Scientist: What is the starting design, and how does it sit?

Colleague: It is a nanobody against a bacterial rhodanese-related sulfurtransferase. All structures and outcomes here are model predictions, untested by experiment.

Scientist: The target is: MLRERIKQMDLDFFAAGGPKIGLDAFLELWKKGEAILLDVRFEEEVELFKVGFGINIPLYKLPENLERLPKDKLIVTFCPEKVRATLAYSYLVSEGFENVKVLSASPSDIIAKVKPGFIKKLKEEKE

The nanobody, numbered sequentially along its chain, is: QVQLVESGGGLVQAGGSLRLSCTASGRTSGIYSMAWFRQAPGKERDRVSAIRWSDGSTWYHDSVKGRFTISRDNAKNTVYLQMNSLKPEDTAVYYCAALRWHPEYGGVLLYYWGQGTQVTVSS

In silico complex, binder last:
């Protein structure tokens, strides 16, 4: 599982974006119900700043909470500086999750994107 | 795109057997794995079994291990689910799913779904 995934990570793989997914691509899939965000920050961080788009499971609690993840969607891992998100990615792959990516966006990128215009368009597209 | 057609569902007595099949057509290049999901009334859709297209490795939900067998015919883009020793709790709509590779955005796997086939196990 993880061993086989790593063997696929050659130059072409990383040139095409590697294990990452950009914010626009994630939002497109999320709007279709095909992806969710897995926020692996601590609950204390989420109390100060909620990101949305999915579920919060702190990294250290992830092994005991895998059943909370949908099996039929892309899981996109998130944290502010990608370290915890990358560890979560690797762990999920080791547990047999085939469809996992790491969000290549910072919290400031998300804030800049989620504006009234984005919200209005989102409501219109749900119609 | 990828189109999936299931068959083989029906009514069977507890302890009986059924064999489901699912054929993929259309854009079948890039299929990474195929799977069976099931959804009982009032429950979430859950993965029953999967088979990786490249090497044939299989996965089974614990509730069906030893009773269900997934297999494939790559030449026909077809996956089968042999269901033995059926129980009333196996009653559900069974969905075929294909997890297909898309090179966009560094590669993303997306599920494509069949319309489902009803399996009813009477006691």
């Amino acid at each position: 599982m993880l061993r086989e995934r790593i063997k696929q990570m050659d130059l072409d793989f990383f040139a095409a974006g590697g294990p990452k997914i950009g914010l626009d691509a994630f939002l497109e899939l999320w709007k279709k119900g095909e992806a969710i965000l897995l926020d692996v920050r601590f609950e204390e961080e989420v109390e100060l700043f909620k990101v949305g788009f999915g579920i919060n499971i702190p990294l250290y609690k992830l092994p005991e909470n895998l059943e909370r993840l949908p099996k039929d969607k892309l899981i996109v891992t998130f944290c502010p500086e990608k370290v915890r998100a990358t560890l979560a990615y690797s762990y999920l792959v080791s547990e047999g999750f085939e469809n996992v990516k790491v969000l290549s966006a910072s919290p400031s990128d998300i804030i800049a994107k989620v504006k009234p215009g984005f919200i209005k368009k989102l409501k219109e597209e749900k119609e | 795109q990828v189109q999936l057609v299931e068959s083989g569902g029906g009514l069977v007595q507890a302890g009986g057997s059924l064999r489901l099949s699912c054929t993929a057509s259309g854009r079948t290049s890039g299929i990474y794995s195929m799977a069976w999901f099931r959804q009982a009334p009032g429950k979430e859709r859950d993965r029953v079994s999967a088979i990786r297209w490249s090497d044939g490795s299989t996965w089974y939900h614990d509730s069906v291990k030893g009773r269900f067998t997934i297999s494939r015919d790559n030449a026909k883009n077809t996956v089968y689910l042999q269901m033995n020793s059926l129980k009333p709790e196996d009653t559900a709509v069974y969905y075929c799913a294909a997890l297909r590779w898309h090179p966009e955005y560094g590669g993303v796997l997306l599920y494509y779904w069949g319309q489902g086939t009803q399996v009813t196990v009477s006691s």

Colleague: The CDR3 backbone hydrogen-bonds to target K101, in a strand, through G106 and G107, and to target N99 through L109. Binder Y105 and L110 rest on the target's helical A25 and L29. On the target's loops, binder Y32 and L99 meet E98, while F37, Y111 and W113 gather around D72.

Scientist: What does V to I at position 108, in CDR3, do?

Colleague: It ranks about the same, so the start remains the reference. Valine lies against target K101. The larger isoleucine meets target L29 instead, while binder L110 loses that contact, which looks like an even trade.

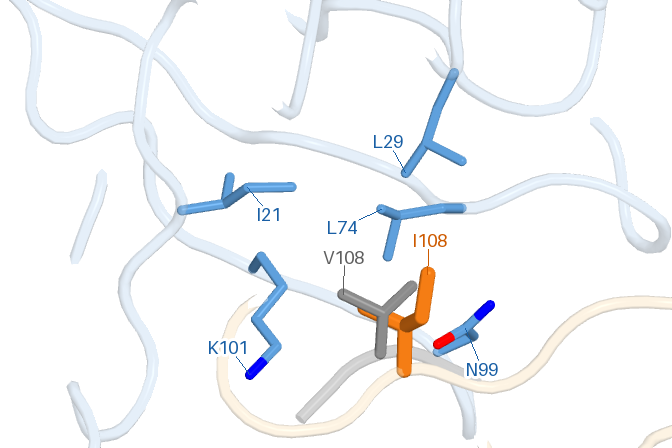
V to I at 108 near target L29 and K101, with the old side chain gray, the new one orange and target residues blue. In every panel, a dashed line is a polar contact in that particular model; the text counts only contacts that most of the models share.

Scientist: And Y to N at position 105 with L to Y at 110, both in CDR3?

Colleague: The pair ranks lower and is dropped. The original residues cover target A25 and L29, whereas the variant has no reliable placement. Small, polar asparagine may cover that helix poorly, or tyrosine may crowd it.

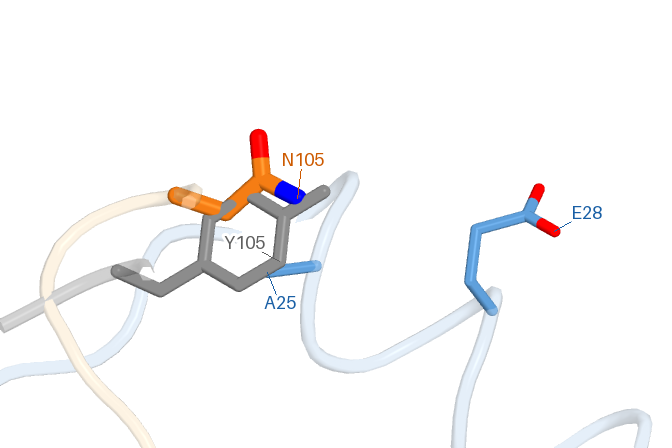
Y to N at 105, with target A25 and E28.

Scientist: What about S to K at position 54 in CDR2, with G to D at 106?

Colleague: Predicted affinity increases, making this the reference. Position 54 has no stable contact either way. Aspartate 106 gives up glycine's backbone bond to target K101 and only grazes target A16. However, framework R47 now hydrogen-bonds to the backbone of target G96, and binder L99 and V108 reach target N99 and I21. The benefit may come from this resettling.

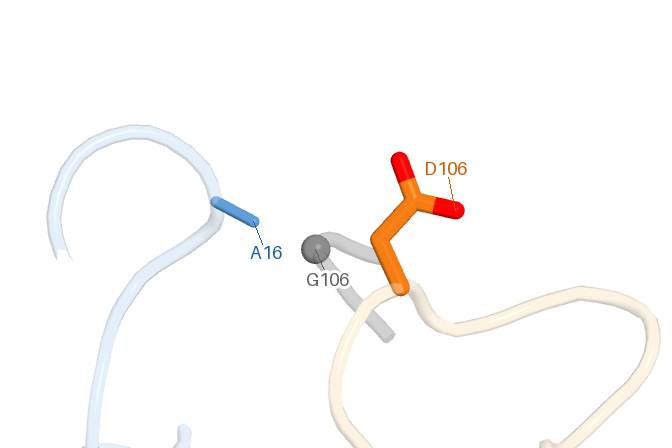
G to D at 106 near target A16, with the old binder laid onto the new pose.

Scientist: Next, W to Y at position 101 and L to K at 110, in CDR3?

Colleague: This ranks higher and becomes the reference. Neither aromatic at 101 holds a contact. Leucine 110 by now lies against the acidic target E34, and lysine keeps that packing while adding a salt bridge, a plausible source of the gain. Binder H102 also engages target L29 and E34, and binder E104 pairs with target K32.

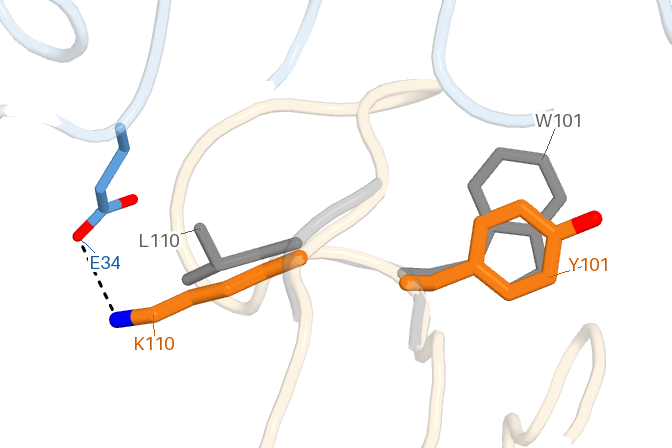
L to K at 110 and W to Y at 101, with target E34.

Scientist: How about Y to L at position 32 in CDR1, with L to Y at 99 in CDR3?

Colleague: These substitutions are expected to hurt, so the reference stays. Both original residues pack against target E98, and Y32 hydrogen-bonds to target Q8. Neither replacement keeps a stable contact, and binder S33 loses its bond to E98. That patch seems sensitive to side-chain shape.

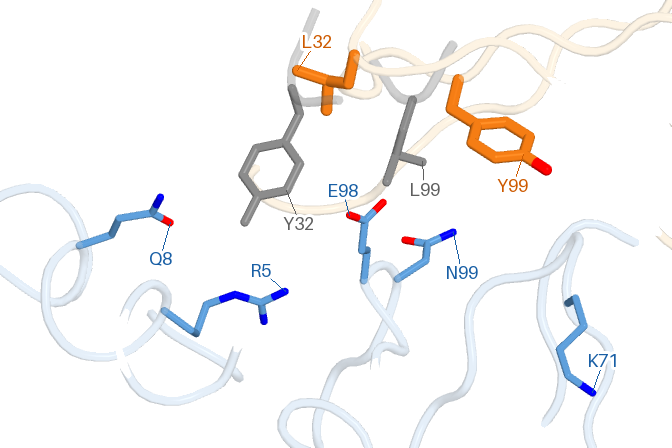
L to Y at 99 and Y to L at 32, with target Q8, E98 and N99.

Scientist: And S to G at position 33 in CDR1, with D to K at 106?

Colleague: Predicted affinity is essentially unchanged, and neither is kept. Glycine lacks the hydroxyl that bonds to target E98, and framework R45 loses its salt bridge to target D72. Lysine 106 leans on target A16 and restores the backbone bond to target K101, perhaps offsetting those losses.

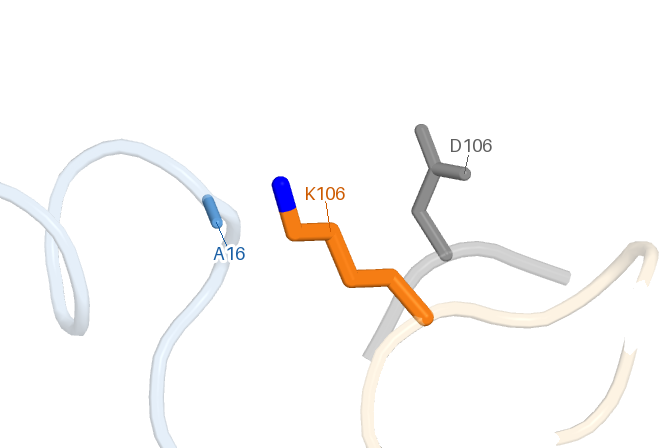
D to K at 106, with target A16.

Scientist: What comes of Y to F at position 32, with H to Y at 102 in CDR3?

Colleague: Predicted affinity decreases, so both are discarded. Without the hydroxyl, residue 32 loses its bond to target Q8 and merely brushes target R5 and E98. Tyrosine 102 still covers target L29 but bonds to target K32 instead of E34. Binder L109 also loses its backbone bond to target N99. Either substitution could be responsible.

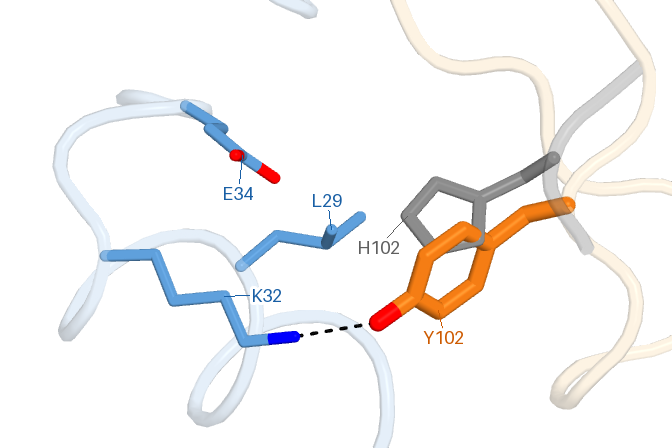
H to Y at 102, with target L29, K32 and E34.

Scientist: What about G to W at position 107, V to Y at 108 and K to H at 110?

Colleague: That ranks far lower and is set aside, with no dependable pose. Large rings may not fit where G107 bonds to the target strand at K101. Histidine, being mostly uncharged, would also replace lysine poorly opposite target E34.

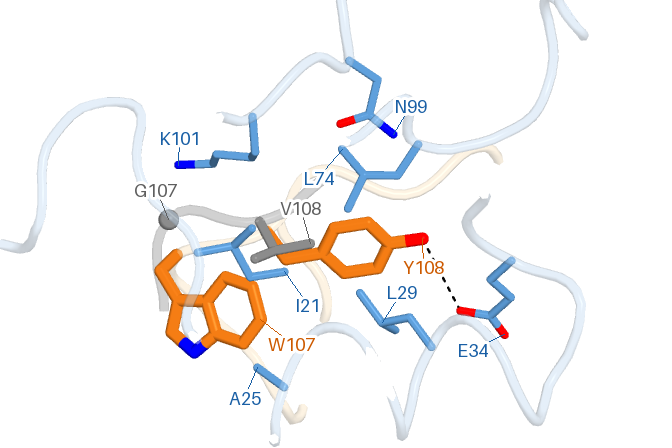
V to Y at 108 and G to W at 107, with target I21, L29 and K101.

Scientist: And L to Y at position 109, in CDR3?

Colleague: It ranks about level, leaving the reference in place. Both residues pack against target N99 and bond to it through their backbone, which may explain why the side chain can vary.

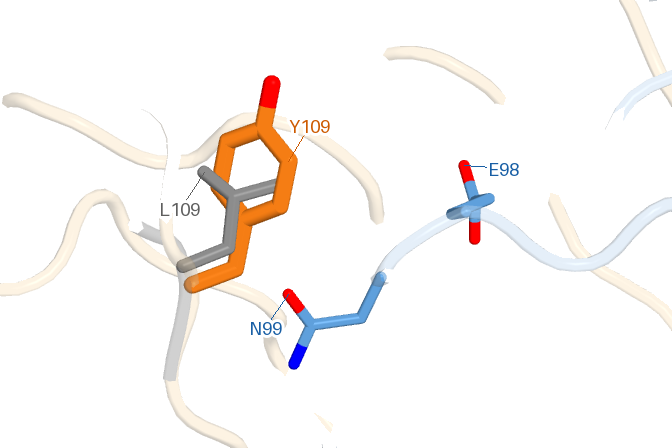
L to Y at 109, with target E98 and N99.

Scientist: How does L to R at position 99 fare, with H to Y at 102?

Colleague: Predicted affinity is much lower, and neither is carried forward. Leucine packs against target E98, and histidine meets target L29 and E34, but the variant cannot be placed with confidence. Arginine might seem suited to a glutamate, yet the spot may need compact packing. The change at 102 could share the blame.

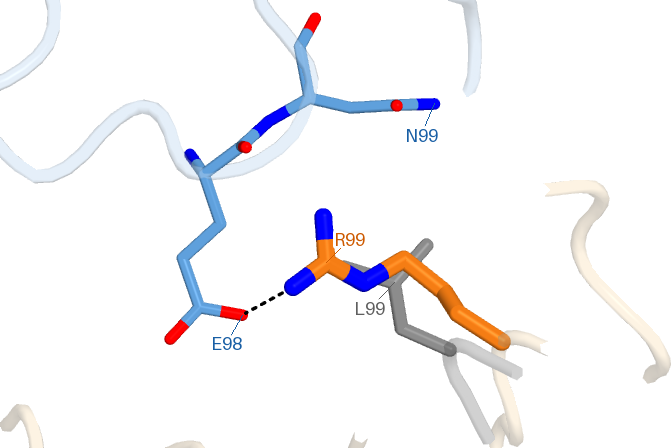
L to R at 99, with target E98 and N99.

Scientist: What about R to P at position 52, in CDR2?

Colleague: This is expected to help and gives a new reference. Arginine only skims target Q8 and E98, and proline just E98. Binder Y32 now bonds to target R5 and packs against Q8, and binder D55 meets target E4, although H102 loses its contacts. A smaller, stiffer residue may let neighboring loops settle against that helix.

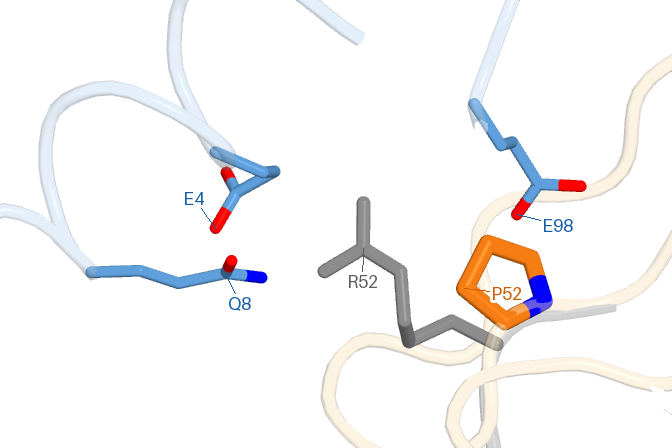
R to P at 52, with target E4, Q8 and E98.

Scientist: Then D to Y at position 55 in CDR2, G to F at 107 and Y to N at 111 in CDR3?

Colleague: The variant ranks far lower and is dropped, with no trustworthy pose. Removing aspartate should ease repulsion from target E4. But phenylalanine may crowd the backbone bond to target K101, and asparagine removes the ring resting on target D72.

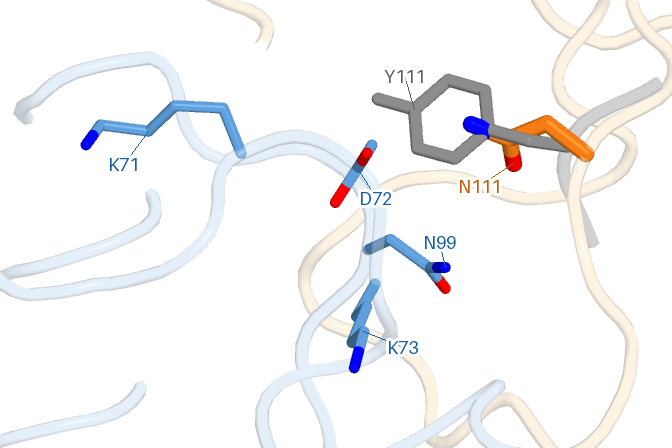
Y to N at 111 near target K71 and D72, with the variant laid onto the earlier design's pose.

Scientist: And in CDR3, R to A at position 100, E to K at 104 and V to I at 108?

Colleague: Predicted affinity is higher, so this becomes the reference. Position 100 has no lasting contact either way. Lysine 104 forfeits the salt bridge to target K32 and sits loosely by target E28. Isoleucine packs against target I21 and K101, which valine only brushed. Binder Y105 gains contact with target E28, and D55 no longer sits close to the like-charged target E4. Isoleucine alone was neutral in an earlier setting, so it cannot simply take the credit.

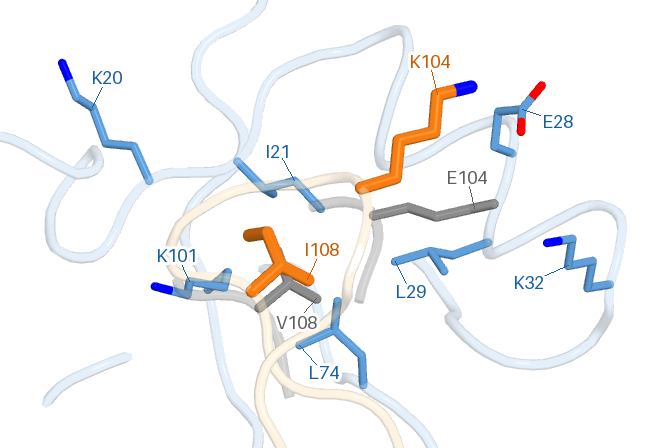
V to I at 108 and E to K at 104, with target I21, E28, K32 and K101.

Scientist: What of K to D at position 104, G to A at 107 and K to D at 110?

Colleague: Predicted affinity decreases sharply, and the reference stands. No convincing pose emerges. The aspartates would put negative charge near target E28 and E34, forfeiting the salt bridge to E34. Even alanine's methyl might disturb the backbone at 107.

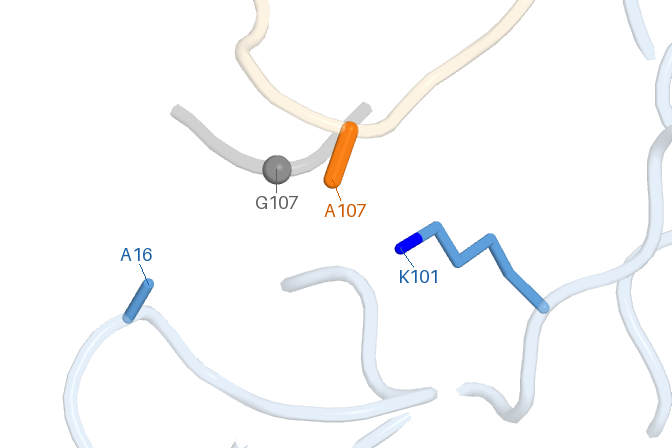
G to A at 107, with target A16 and K101.

Scientist: And G to K at position 56 in CDR2, with Y to R at 111?

Colleague: This round ranks lower, and neither is kept. Lysine loses glycine's faint contact with target E4. Arginine only grazes target D72, where tyrosine packed, and the salt bridges from binder R45 and K110 vanish. An opposite charge seems a poor substitute for the ring.

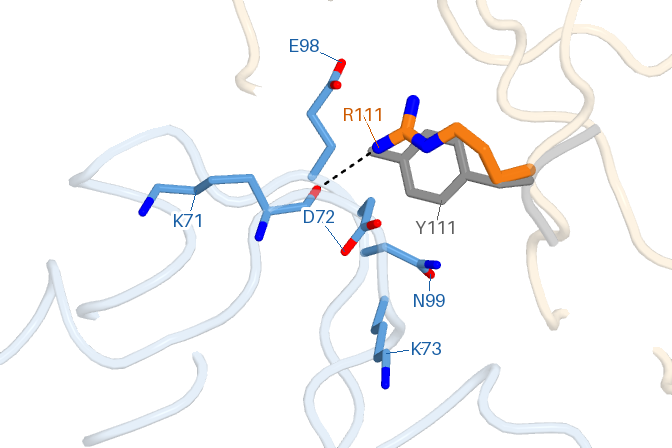
Y to R at 111, with target K71 and D72.

Scientist: Which design is best overall?

Colleague: The one carrying P52, K54, A100, Y101, K104, D106, I108 and K110. It ranks far higher than the start, with a moderately confident predicted interface.

Its sequence is: QVQLVESGGGLVQAGGSLRLSCTASGRTSGIYSMAWFRQAPGKERDRVSAIPWKDGSTWYHDSVKGRFTISRDNAKNTVYLQMNSLKPEDTAVYYCAALAYHPKYDGILKYYWGQGTQVTVSS

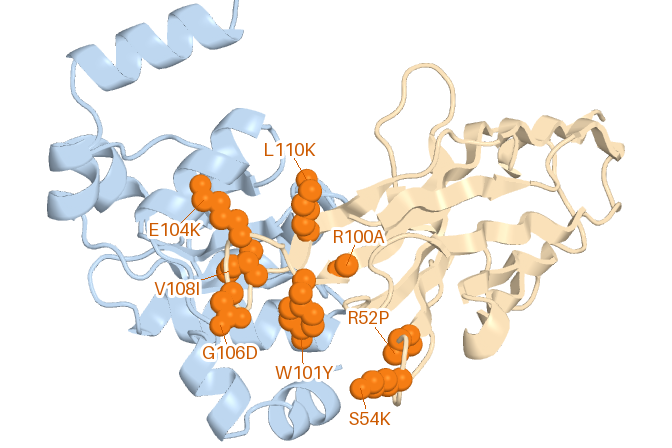
The final complex, with the target pale blue, the binder pale orange and side chains that differ from the start as orange spheres.

Scientist: So what does this target want from a binder?

Colleague: The predictions favor a CDR3 with glycine at 107 bonding to target K101, a branched hydrophobic residue at 108 beside target I21, tyrosine at 105 on target A25 and E28, and lysine at 110 opposite target E34. They favor Y32 at target Q8, L99 at target E98, and proline at 52. Binder F37, Y111 and W113 surround target D72, while framework R45 and R47 pair with target D72 and E98.

Positions 106 and 109 look more tolerant. The predictions argue against side chains at 107, acid at 110, and replacing Y32, L99 or Y111, though each of those changes came alongside others.